# Shaping a nanobody against an excisionase family protein

The target is an excisionase family DNA binding protein from Hydromonas duriensis: MKTKNMEKTNFTKNQFISTGGVAKRLGLSSVTVQKMVDEGVLAAFKTMGGHRRVLLESVENFERDIARQLSGGGDVKERDVP

The starting binder is a nanobody (VHH): QVQLVESGGGPVEAGGSLRLSCAASGRTSDIFAMAWFRQAPGKEREFLSVLKMASGSTSIADSVKGRFTMSRDPAKITVYLQMNGLKPEDTAVYYCAALLLVLGAGVIRGGLKLDWGQGTQVTVSS

Here is the predicted structure of the unmutated complex.
Amino acid sequence: MKTKNMEKTNFTKNQFISTGGVAKRLGLSSVTVQKMVDEGVLAAFKTMGGHRRVLLESVENFERDIARQLSGGGDVKERDVP
Amino acid sequence: QVQLVESGGGPVEAGGSLRLSCAASGRTSDIFAMAWFRQAPGKEREFLSVLKMASGSTSIADSVKGRFTMSRDPAKITVYLQMNGLKPEDTAVYYCAALLLVLGAGVIRGGLKLDWGQGTQVTVSS
Repeated sequence: MKTKNMEKTNFTKNQFISTGGVAKRLGLSSVTVQKMVDEGVLAAFKTMGGHRRVLLESVENFERDIARQLSGGGDVKERDVP
Repeated sequence: QVQLVESGGGPVEAGGSLRLSCAASGRTSDIFAMAWFRQAPGKEREFLSVLKMASGSTSIADSVKGRFTMSRDPAKITVYLQMNGLKPEDTAVYYCAALLLVLGAGVIRGGLKLDWGQGTQVTVSS
């Protein structure tokens, strides 16, 4: 639902990962991953069997945020504020 | 809230070694990763290394690969930066940082926040 196609070849393929898979990938506890889903940091839905599936794109966005925070030590404004 | 205390800086001769320590206290359960940065006079802050707390995996910047190593104490929330083969250009203030995963009320999106220690001076003389 969050995916918008601006070009035909750029249709976002909805790929999903289990919460256990997220925990392994990000190095977090399952409890923390559930909280991230509950808070909307990660986008997820429940299957008919009651299992949560996390949208892979939201995990990738989180990973990009990690890289942004670490590149160059954050932005210059954050370095200047004690 | 997390507090970070660096130690181990000081003067050292070129070719020498130092080991920096960073002890974390407070809400350390929020810490996703610990990192080292440095800032030389008149220069922008430079990323050096990061260690993910759950896995223990590390990444190190190419500029110091082979000379600097990051590690952690398995018994506590303390990370180290071992610096070997020091050069005058390594002279800088070295900062420990904690990458926090903050969830719940009081955060705009519930996500990552970078907290900084006070810094420790390393001065390498030739």

The site centers on two helical stretches of the target, one carrying K35, M36 and E39, the other F62, D65, I66, Q69 and L70. The nanobody's CDR3 loop meets both, largely through leucines. Its CDR1 residue F32 touches target L28 and I66, while its F37, F47 and V50 gather around target L70.

Residues are numbered sequentially along each chain, not by an antibody scheme. All structures and binding effects described here are computed, with none measured.

## 1. What does A33K do in CDR1?

With A33K, the modelled interface improves, and the mutation is kept. The alanine has no stable contact, whereas lysine lies against target I66 and hydrogen-bonds to the backbone of target P82. Its long carbon chain and polar tip seem to suit a position between a hydrophobic side chain and exposed backbone.

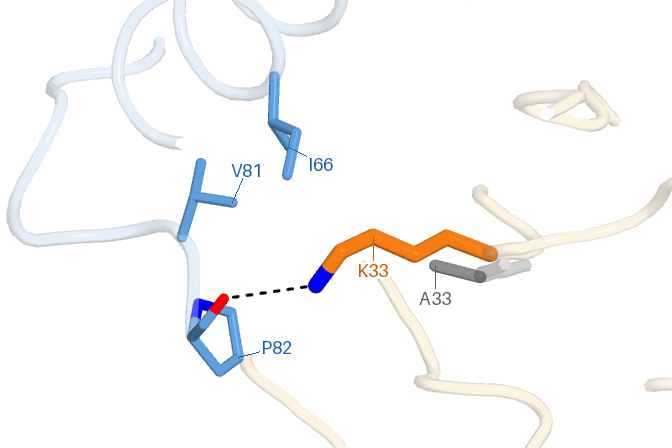
A33K beside target I66, V81 and P82, with the old side chain gray, the new one orange and target residues blue. Only one of the repeated predictions is pictured each time, with dashes for its possible hydrogen bonds; the text goes by what most predictions agree on, which may be fewer bonds.

## 2. How does F32Y affect the interface?

F32Y makes predicted affinity much lower, so F32 stays. This CDR1 phenylalanine nestles among target L28, F62 and I66. The tyrosine variant cannot be placed reliably, but a plausible problem is that its hydroxyl would be buried among nonpolar side chains.

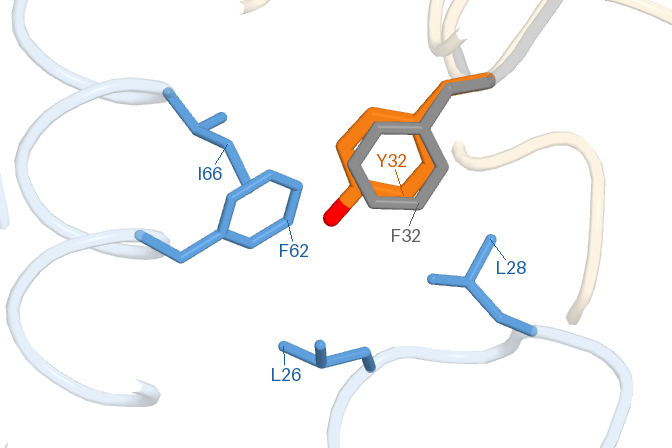
The F32Y variant laid onto the earlier pose, with target L26, L28, F62 and I66.

## 3. What follows from A35I?

The modelled interface deteriorates sharply with A35I, and the mutation is dropped. In CDR1, alanine only grazes target L70, while isoleucine makes full contact. However, binder V50 loses its contact with that leucine, and binder S59 loses target P82. The added bulk appears to displace other parts of the interface.

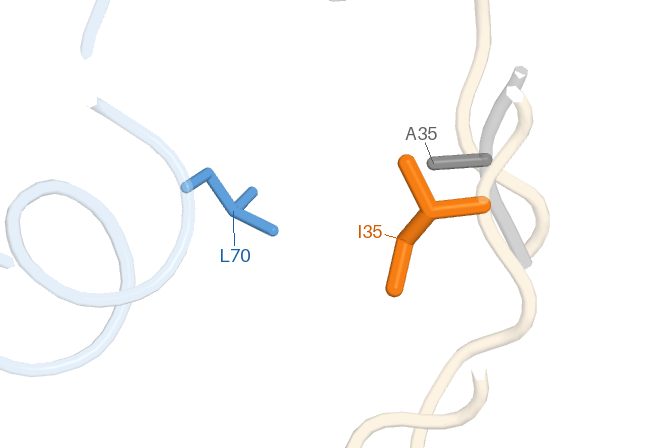
A35I with target L70.

## 4. What happens with L112S in CDR3?

The L112S variant is far less likely to bind, by the model, and is set aside. Leucine rests on target F62, D65 and I66, with a backbone hydrogen bond to target Q69. Serine yields no dependable pose, probably because it cannot cover this largely hydrophobic helix face.

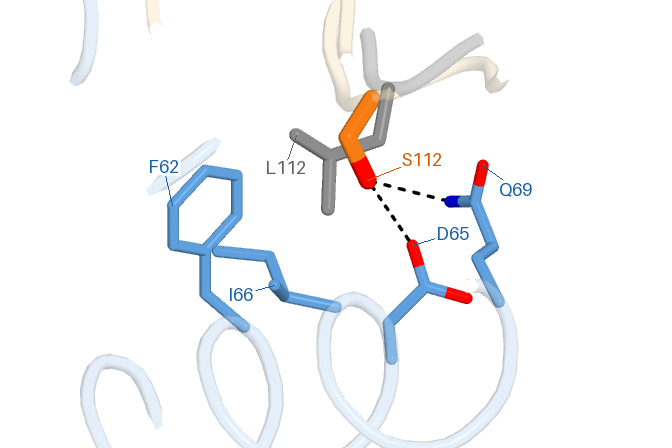
L112S with target F62, D65, I66 and Q69.

## 5. How does A54R fare in CDR2?

Predicted affinity is higher with A54R, which joins A33K in the best design so far. Alanine just brushes target G27, while arginine lies against target L28 and S29, so its longer reach may be the benefit. Binder D62 also no longer sits close to target D80, which may ease repulsion between their negative charges.

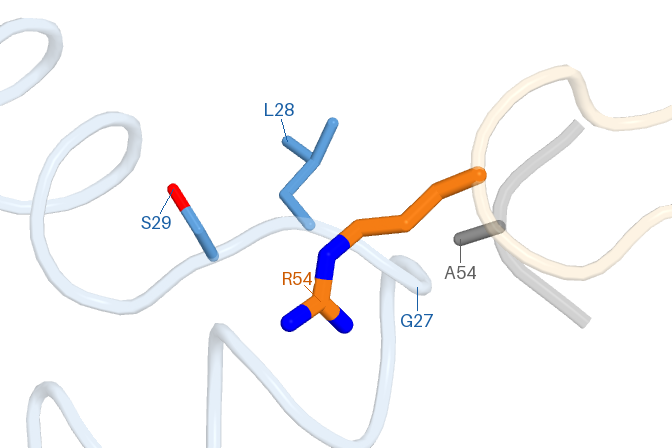
A54R with target G27, L28 and S29.

## 6. What is the effect of L99V?

L99V is expected to reduce affinity greatly, so L99 remains. This CDR3 leucine contacts target I66 and Q69, and with valine the binding pose becomes uncertain. Valine is also hydrophobic, but it is shorter and branches nearer the backbone, suggesting that reach and shape matter here.

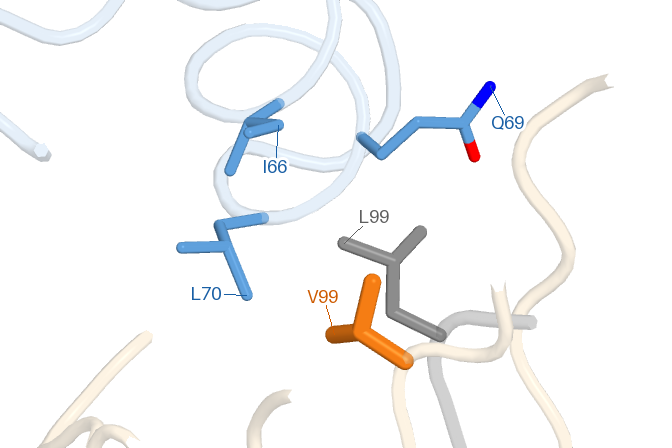
L99V with target I66, Q69 and L70.

## 7. What does G110S change?

G110S makes the nanobody more likely to bind, by the model, and the best design so far becomes A33K+A54R+G110S. The CDR3 glycine has only marginal contact with target V41. Serine sits against target E39 and hydrogen-bonds to it, a natural pairing of hydroxyl and carboxylate that probably explains the gain.

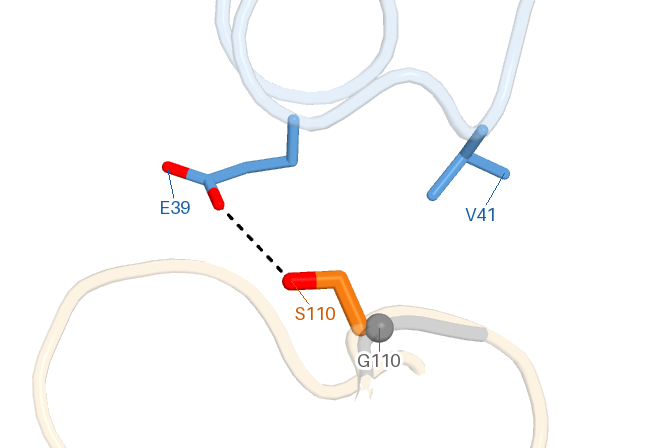
G110S with target E39 and V41.

## 8. How does the interface respond to L103Y?

With L103Y, predicted affinity is far lower, and leucine is retained. This CDR3 residue contacts target K35, M36 and E39. Tyrosine keeps those partners and adds target V41, but binder S110 loses both its hydrogen bond and its packing with target E39. The larger ring may crowd out an interaction worth more than the one it adds.

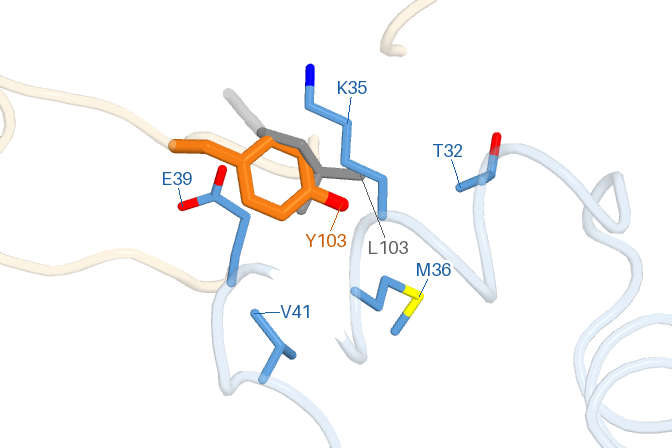
L103Y with target T32, K35, M36, E39 and V41.

## 9. What comes of S57R in CDR2?

S57R leaves predicted affinity about the same and is not adopted. Serine skims target P82, and arginine finds no lasting partner. Extra length and charge seem to offer little at this edge of the interface.

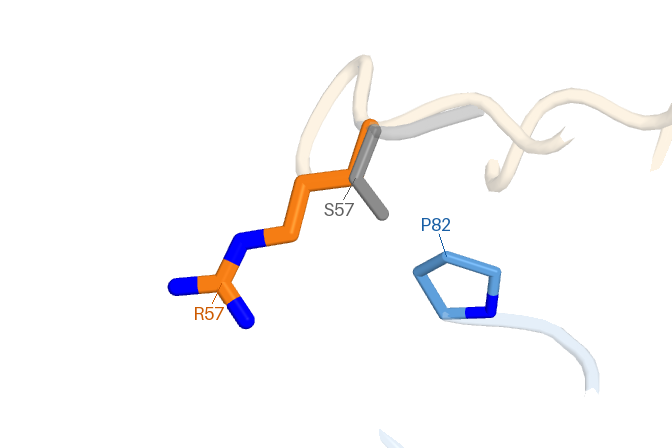
S57R with target P82.

## 10. What does L112P do?

L112P causes the modelled interface to deteriorate markedly and is discarded. Proline still touches target F62 and I66 but loses D65, and both it and binder L114 gain backbone hydrogen bonds to target Q69. Meanwhile, binder K33, L99 and S110 lose their packing against target I66, Q69 and E39, respectively. The rigid ring may reshape CDR3 at a cost the new bonds cannot repay.

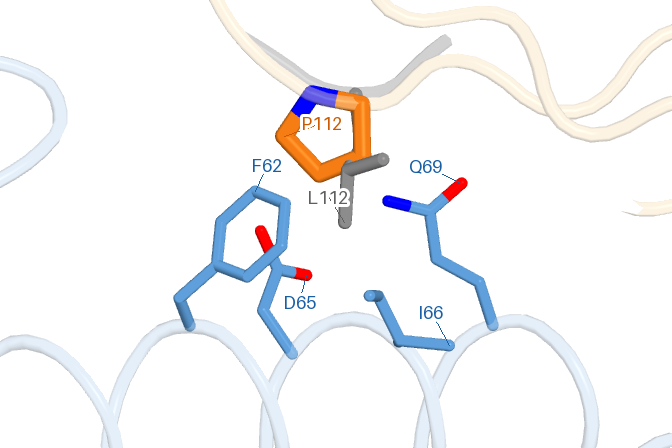
L112P with target F62, D65, I66 and Q69.

## 11. How does K113G play out?

The model makes the K113G variant much less likely to bind, so K113 stays. This CDR3 lysine hardly meets target Q69, and glycine has no persistent contact, so direct contacts do not explain so large an effect. Binder K33 does lose target I66, perhaps because a more flexible CDR3 unsettles its surroundings.

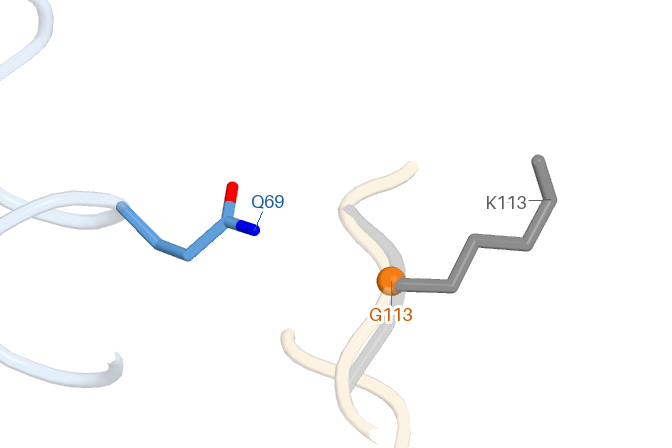
K113G with target Q69.

## 12. What results from L112N?

L112N is expected to reduce affinity steeply and is not kept. Leucine covers target F62, D65 and I66, whereas the asparagine variant has no trustworthy pose. Asparagine is close to leucine in size but polar. Taken with the serine and proline rounds, this suggests a need for hydrophobic bulk without proline's backbone constraint.

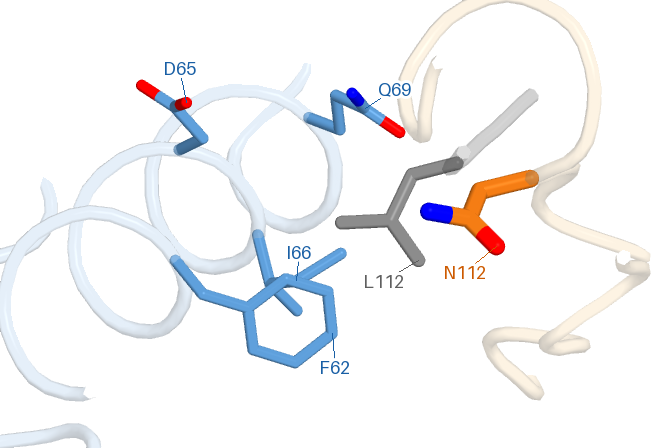
L112N with target F62, D65, I66 and Q69.

## 13. What happens with K52T in CDR2?

K52T is expected to enhance affinity and is added to the best design so far. Lysine touches target P82 and hydrogen-bonds to its backbone, while threonine contacts target G27 instead. Binder R54 now reaches that glycine too, although binder L114 loses target Q69. The shorter side chain may let CDR2 settle against the target's G27 loop, outweighing the lost hydrogen bond.

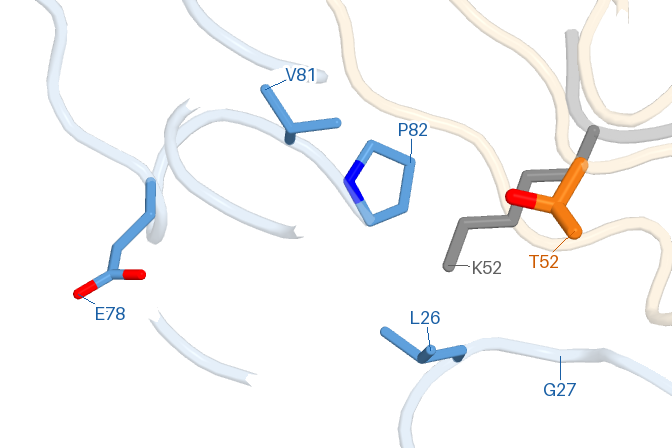
K52T with target L26, G27, E78, V81 and P82.

## 14. How does V107G fare in CDR3?

The modelled interface is essentially unchanged by V107G, and valine remains. Neither residue holds a contact with the target, which fits a side chain lying outside the interface.

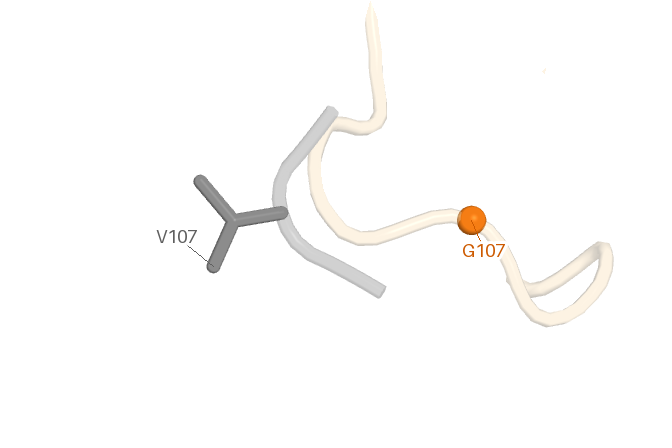
V107G, with the old binder laid onto the new pose and no target residue near enough to draw.

## 15. What is the effect of S59N?

With S59N, the nanobody is about as likely to bind as before, by the model, so serine stays. At this CDR2 position, both residues hydrogen-bond to the backbone of target D80 and touch target P82. Asparagine also leans against that aspartate, apparently adding little.

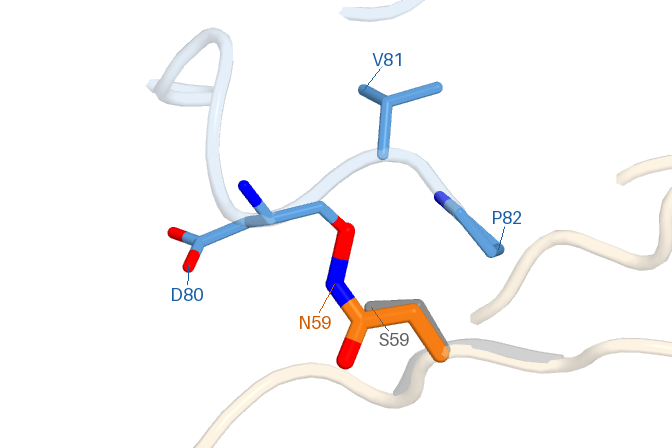
S59N with target D80, V81 and P82.

## 16. What does S57T do?

Predicted affinity holds roughly level with S57T, which is not carried forward. Threonine, like serine, only grazes target P82. As in the arginine round, this position seems to contribute little.

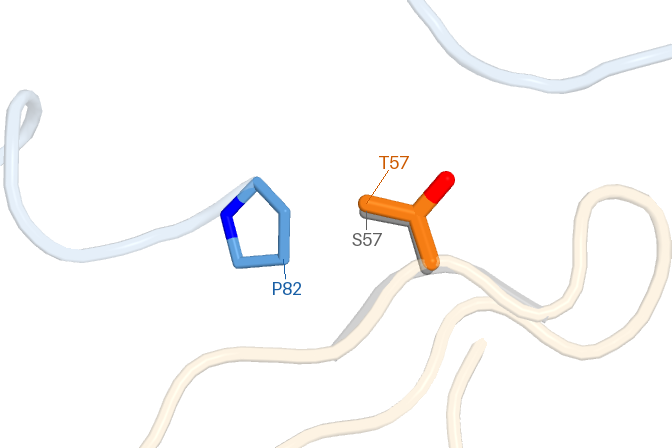
S57T with target P82.

## Which design comes out best?

The best design overall is A33K+K52T+A54R+G110S. Its predicted affinity is far higher than that of the starting nanobody, and its interface is modelled with confidence.

Its sequence is: QVQLVESGGGPVEAGGSLRLSCAASGRTSDIFKMAWFRQAPGKEREFLSVLTMRSGSTSIADSVKGRFTMSRDPAKITVYLQMNGLKPEDTAVYYCAALLLVLGAGVIRSGLKLDWGQGTQVTVSS

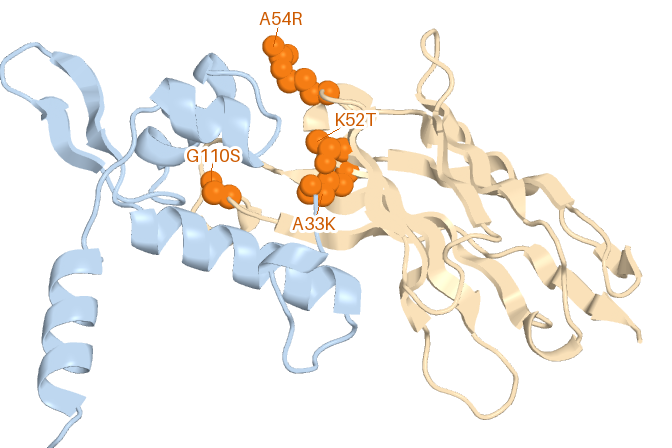
The final complex, with the target pale blue, the binder pale orange and the side chains changed by A33K+K52T+A54R+G110S as orange spheres.

## What does this target want from a binder?

The predictions favor a closely fitted hydrophobic core. Binder F32, L99, L101 and L112 cover the patch around target F62 and I66, binder L103 meets the helix bearing target M36, and binder F37, F47 and V50 surround target L70. Among the binder residues tried, phenylalanine is preferred at 32, leucine at 99, 103 and 112, and a small alanine at 35.

Around that core, they favor polar binder side chains of suitable reach: lysine at 33 for target I66 and the P82 backbone, compact threonine at 52 and long arginine at 54 for the target's G27 loop, and serine at 110 for target E39. Either serine or asparagine serves at binder position 59, while 57 and 107 tolerate the changes tried.

The predictions argue against making the core polar, shortening its leucines, or adding bulk that costs contacts elsewhere. They also disfavor proline at binder position 112 and glycine at 113, possibly because CDR3 must hold its shape to fit this site.